# Reading a Nanobody Interface on a DUF3010 Protein

The target is a DUF3010 domain-containing protein from Flavobacterium. Its site is a helical surface bordered by loops and a strand.

Target sequence: MKVCAIEIKSNKIIFVVLEKDSDNQITESTGKVKTIVLDDDHNHSQVIDCIETIHSHFNSLEIDKIVILSRSSKGQFSSSGISFKLEGFIQAYKNKPVEFVSPKTLSAFYKKNTLGIAAQFSYQSEASKLAYYILNS

Starting nanobody: EVQLVESGGGLVQPGGSLTLSCAASGSTFTPIYMAWYRQAPGKKRELVAGITRKGSTLYMDSVKGRFTISRDNAKNSVYLQMNSLRAEDTAVYYCAALYLLEEYVKDYWGQGTLVTVSS

Modelled complex:
């Protein structure tokens, strides 16, 4: 099973791709593209290009599922408007299932489990936890 | 700059066949993904078929078993063999190619080729 896990921060979509083989070995398969960025969400051509690029990239990854770390519209750090736009662009992807997981669900899992793979960069940490959770739940 | 040129469109009778071709030029890199889209008048553009550099394919449900996508990485070209064509396949068909540029990806699009399926 090959999963693309996503954390959205401000104007960035952050990816981690993990794959679990028939021997239950988990490998990192993100490749060189770790983020997609939308610079100006009021620029129509940039928005169109962003949507199409996101969806083409998902198709190129040969993944079974996409999972988004859900965002809060409440609390200490309410998400920006551009973050919810990016969430919507991903959610519109038609070729594979797109699911959400809450931060509370991840926290509950990691009280009882250890993350068995390291993210290449610290900014990928939450997406790595999400991908690993999906492959072991 | 990368340019994509489609060819092979035309008028065909229902049940007929066409082969669409698309060649990418302007880069020495091989696209990591190539695809065919189509847009009928008054409709949204929709993905028809896609193929990765390694040859993995995907198809929209209505074309499975009738259309076959293939690619030639040495020529940076993608092909769509369309068999058992139906009136609802009438559309402008667009080629797209996704390139990996350092740490980001970019899509390039052709200008389209018209396929008309009519008696």

All structures and binding outcomes here are computed, and none is measured. Numbering runs sequentially along each chain, without an antibody scheme, and residues belong to the binder unless marked as the target's. Each round makes swaps in the template, the best design so far.

## Round 1

Problem: Ile32 in CDR1 rests on target Ser60, and Val105 in CDR3 on target His57. Should I32P/V105L bind worse than the starting template?

Solution: Yes, it is predicted to bind worse, and no reliable pose emerges. Proline may distort CDR1, though this pairing cannot separate the swaps.

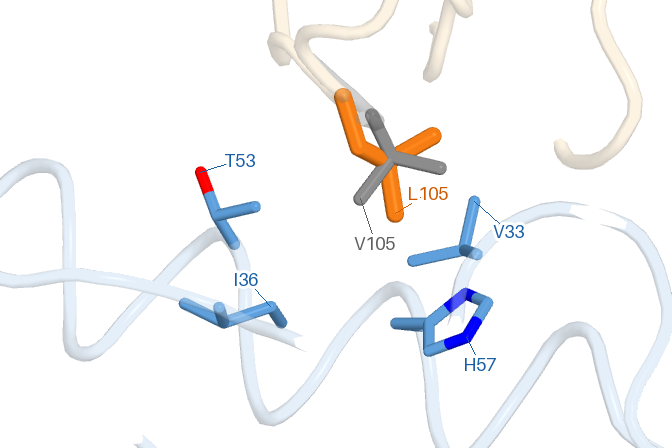
V105L overlaid on the template's pose, with the old side chain gray, the new one orange, and target Val33, Ile36, Thr53 and His57 blue. These views use one predicted model apiece and draw its polar contacts as dashes; the text counts only contacts that most of the models share.

## Round 2

Problem: In CDR3, Leu100 touches target Lys32 and Val105 touches target His57. Does L100I/V105L bind more tightly than the template?

Solution: Yes, far more tightly by prediction, and it becomes the template. Ile100 meets target Val33, while Leu105 spans target Val33, Ile36, Thr53 and His57. Asp107 loses its hydrogen bond to target Ser56, but covering this largely nonpolar patch probably outweighs that loss.

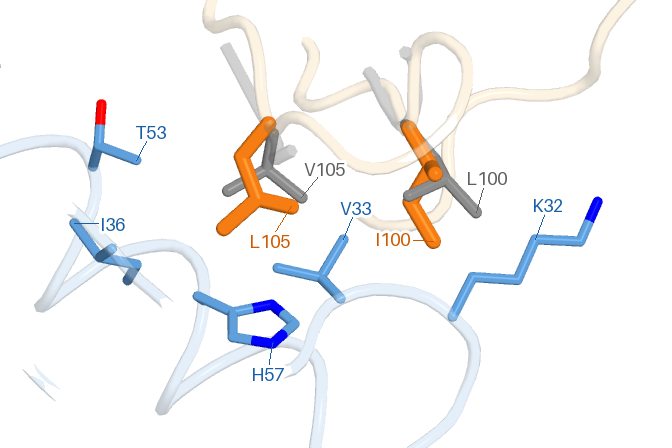
L100I/V105L beside target Lys32, Val33, Ile36, Thr53 and His57.

## Round 3

Problem: The binder's Ser56, in CDR2, hydrogen-bonds to target Glu62, and Ile100 lies against target Val33. Weaker or stronger with S56F/I100S?

Solution: Much weaker, the prediction says, with no dependable pose. Phenylalanine lacks the hydrogen-bonding hydroxyl and serine offers little nonpolar surface, so either swap could be responsible.

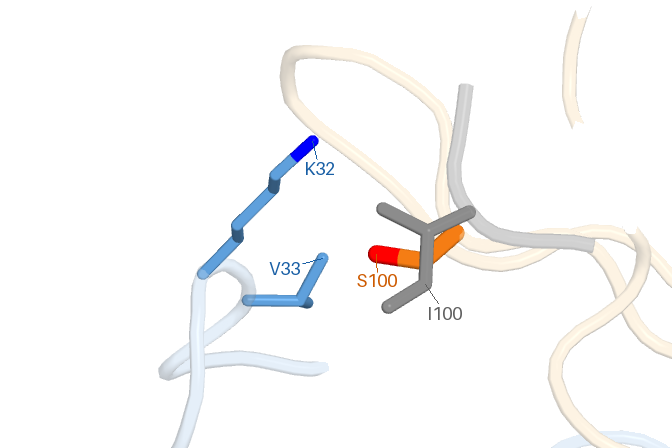
I100S near target Lys32 and Val33.

## Round 4

Problem: Ile32 contacts target Ser60, while Tyr104 in CDR3 only grazes target Val33. Should I32H/Y104N bind worse than the template?

Solution: Yes, predicted binding is far worse. The variant cannot be placed with confidence, so no new contacts explain the drop. Changed packing or loop shape is a possibility.

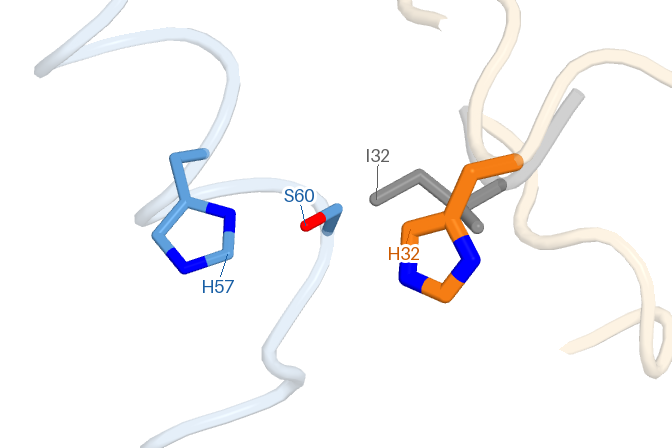
I32H near target His57 and Ser60.

## Round 5

Problem: Leu98 in CDR3 sits against target Ser56 and His57, and Leu105 covers the patch around target Ile36. Does L98H/L105H tighten binding?

Solution: No, modelled binding is far weaker and the pose is uncertain. Polar, flat histidine rings are probably poor substitutes for leucines in this close packing.

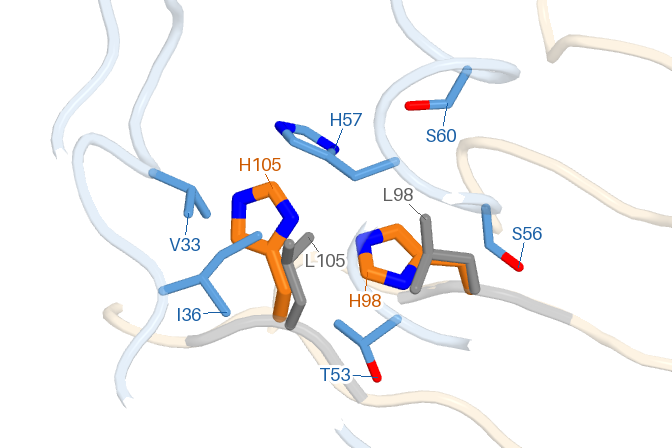
L98H/L105H overlaid on the template's pose, among target Val33, Ile36, Thr53, Ser56, His57 and Ser60.

## Round 6

Problem: The binder's Ser56 hydrogen-bonds to target Glu62, while Asp107 in CDR3 merely brushes target Glu52, Thr53 and Ser56. Weaker or stronger with S56R/D107N?

Solution: Stronger, as computed, and both swaps enter the template. Arg56 forms a salt bridge with target Glu62, and Asn107 hydrogen-bonds to target Ser56. Adding a positive charge near one glutamate and removing a negative charge near another could both help, but their shares are unknown.

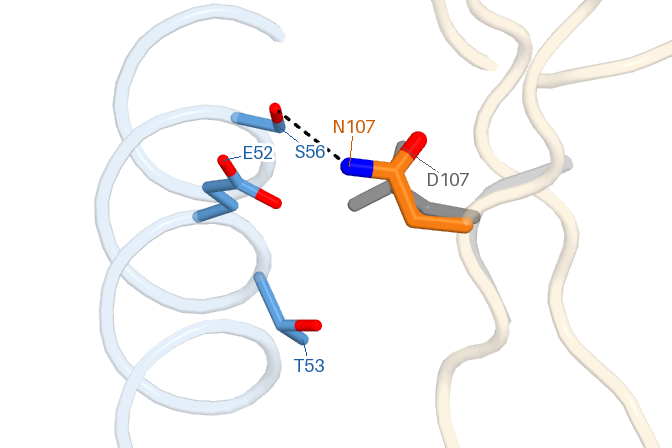
D107N beside target Glu52, Thr53 and Ser56.

## Round 7

Problem: Glu102 in CDR3 makes no lasting contact with the target. Should E102S bind worse than the template?

Solution: No, it is expected to bind about the same, and the template stays. Ser102 only skims target Lys32, which suggests a peripheral position.

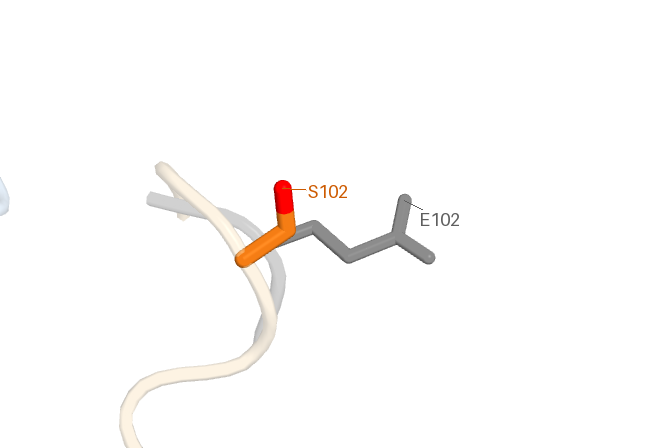
E102S, with no target residue close enough to draw.

## Round 8

Problem: Tyr33 in CDR1 lies across target Ser56, Asn59 and Ser60, hydrogen-bonding to that asparagine. Leu105 contacts target Val33, Ile36, Thr53 and His57. Does Y33A/L105Y bind more tightly?

Solution: No, predicted binding is far weaker, without a trustworthy pose. Alanine may leave a gap at position 33, while tyrosine may crowd position 105.

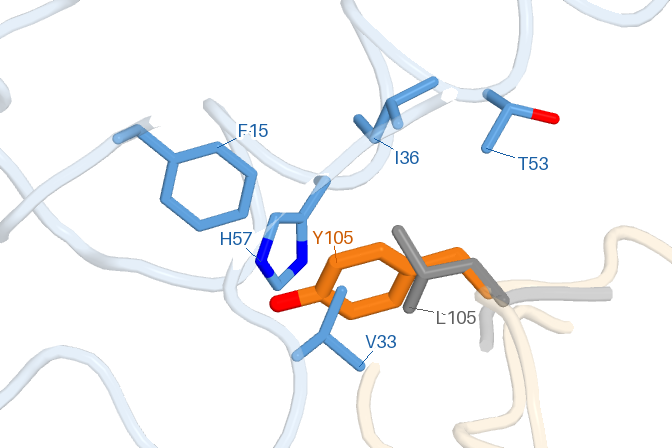
L105Y overlaid on the template's pose, near target Phe15, Val33, Ile36, Thr53 and His57.

## Round 9

Problem: Asn107 hydrogen-bonds to target Ser56. Weaker or stronger with N107Q?

Solution: Stronger in the prediction, so Gln107 joins the template. It bonds to the same serine, and the contacts alone do not explain the gain. Perhaps the extra methylene lets the amide reach its partner more comfortably.

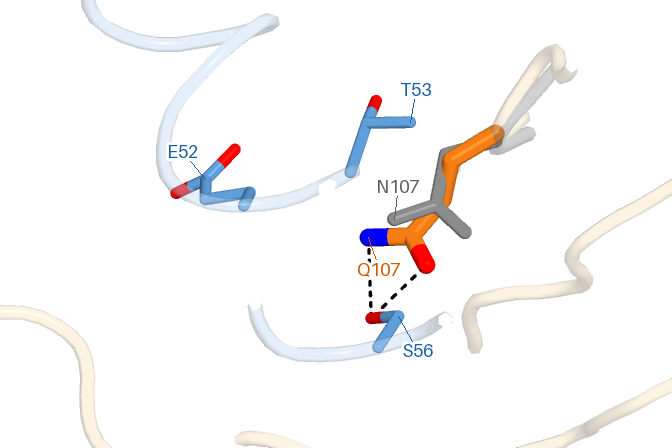
N107Q beside target Glu52, Thr53 and Ser56.

## Round 10

Problem: Tyr33 covers target Ser56, Asn59 and Ser60 along the helix. Should Y33A alone bind worse than the template?

Solution: Yes, far worse by computation. Ala33 keeps only a glancing contact with target Ser60, and the hydrogen bond to target Asn59 is gone. This single swap isolates the tyrosine, whose broad ring and hydroxyl probably anchor CDR1 to the helix.

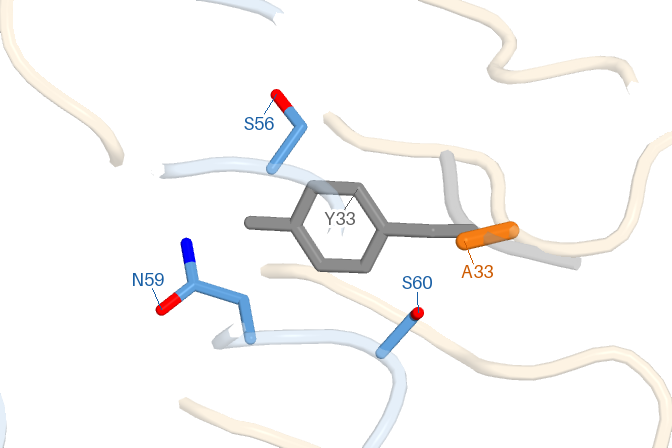
Y33A facing target Ser56, Asn59 and Ser60.

## Round 11

Problem: Tyr33 bonds to target Asn59, while Thr52 in CDR2 touches target Ser60 and hydrogen-bonds to target Glu62. Does Y33L/T52D bind more tightly?

Solution: No, it is modelled as far weaker, and its placement is unresolved. Leucine cannot supply tyrosine's hydrogen bond, and aspartate may repel target Glu62. Either could account for the loss.

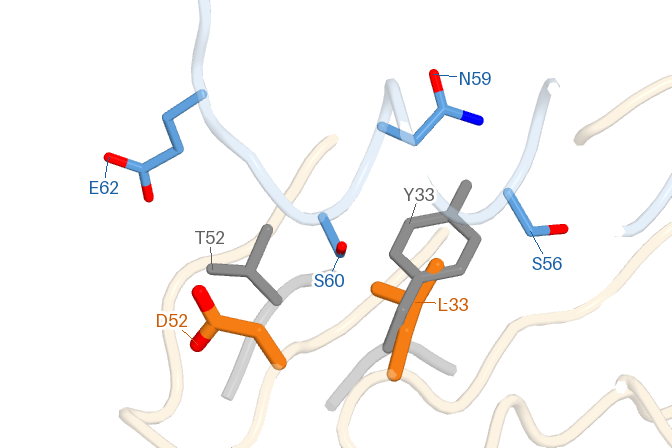
Y33L/T52D near target Ser56, Asn59, Ser60 and Glu62.

## Round 12

Problem: Tyr33 meets the helix around target Asn59, and Leu105 reaches from target His57 to target Ile36. Weaker or stronger with Y33N/L105V?

Solution: Far weaker, as predicted, with no convincing pose. Both side chains shrink, which plausibly loosens two parts of the interface at once.

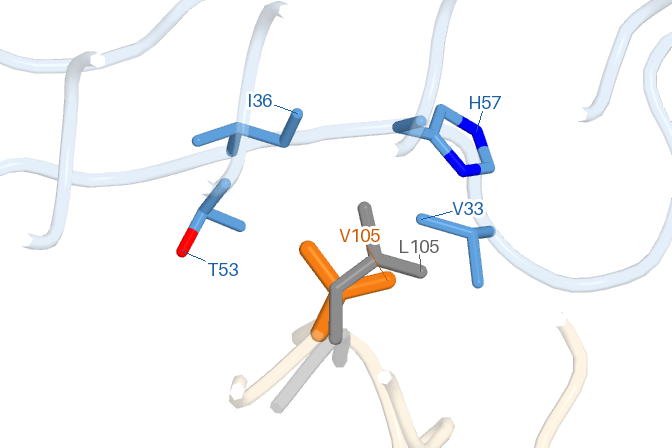
L105V beside target Val33, Ile36, Thr53 and His57.

## Round 13

Problem: Ile100 rests against target Val33. Should I100L, which restores the starting residue, bind worse than the template?

Solution: Yes, computed binding is worse. Leu100 touches target Lys32 as well as target Val33, but framework Tyr37 loses a hydrogen bond that it makes to target Ser56 in the template. Isoleucine's branching may seat the binder better, even though leucine reaches more neighbours.

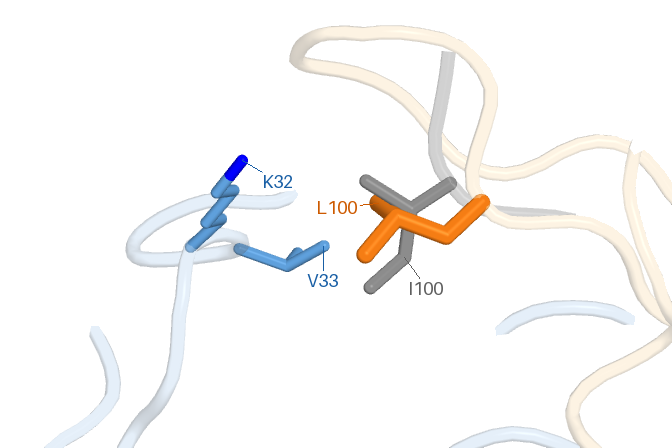
I100L near target Lys32 and Val33.

## Round 14

Problem: Leu98 presses against target Ser56 and His57. Does L98N bind more tightly than the template?

Solution: No, binding is expected to be far weaker. Asn98 hydrogen-bonds to target Ser56, but Tyr37 loses its bond to that serine and Leu105 leaves target Ile36. Tyr37 now touches target Glu52, and Ile100 reaches target Lys32. These additions apparently cannot repay the loss of leucine's packing and the disturbance around it.

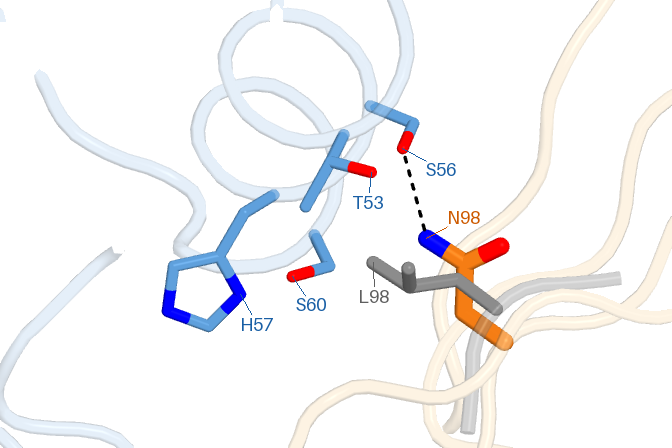
L98N among target Thr53, Ser56, His57 and Ser60.

## Round 15

Problem: Tyr33 lies over target Ser56, Asn59 and Ser60, and Leu105 covers the patch around target Ile36. Weaker or stronger with Y33T/L105T?

Solution: Much weaker by prediction, and no pose is well supported. Threonine is probably too short to replace either residue, and may be too polar at position 105.

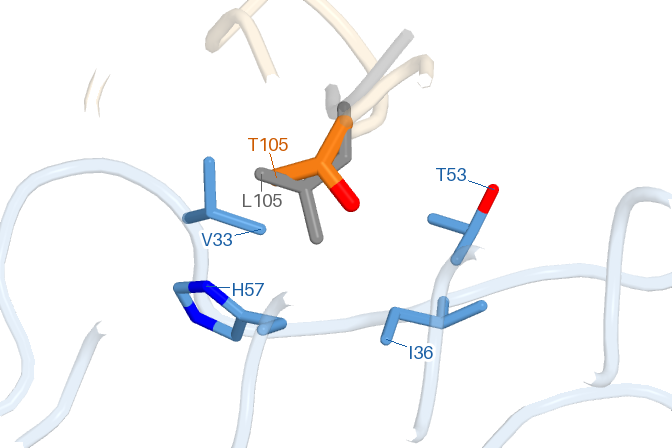
L105T overlaid on the template's pose, near target Val33, Ile36, Thr53 and His57.

## What the target wants

The best design carries S56R/L100I/V105L/D107Q and is predicted to bind far better than the start, with a confidently modelled interface.

Final sequence: EVQLVESGGGLVQPGGSLTLSCAASGSTFTPIYMAWYRQAPGKKRELVAGITRKGRTLYMDSVKGRFTISRDNAKNSVYLQMNSLRAEDTAVYYCAALYILEEYLKQYWGQGTLVTVSS

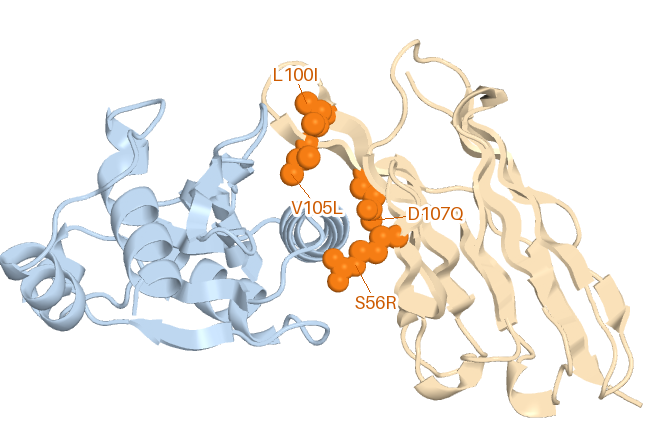
The final complex, with the target pale blue, the binder pale orange, and side chains that differ from the start as orange spheres.

The predictions favor tyrosine at position 33 and leucine at 98 against the target helix, with isoleucine over leucine at 100, beside target Val33. At 107 they favor a neutral amide bonding to target Ser56, glutamine more than asparagine. Single swaps support all four choices.

They also favor leucine at 105, spanning the largely nonpolar patch, and arginine at 56, although both are tested only in pairs. In the final model Arg56 hydrogen-bonds to the backbone of target Glu62 and sits near the like charge of target Lys96, so its earlier salt bridge is not assured.

Ile32, Thr52 and Leu58 complete the contacts around target Asn59, Ser60 and Glu62. From the framework, Tyr37 bonds to target Ser56, while target Glu52 pairs with Arg45 and lies against Trp109. These framework residues and Leu58 go untested, whereas position 102 tolerates serine.

The predictions argue against shrinking Tyr33 or making Leu98 polar. Less certainly, since the evidence comes from paired swaps, they also disfavor proline or histidine at 32, an acid at 52, and small, polar or aromatic replacements for Leu105.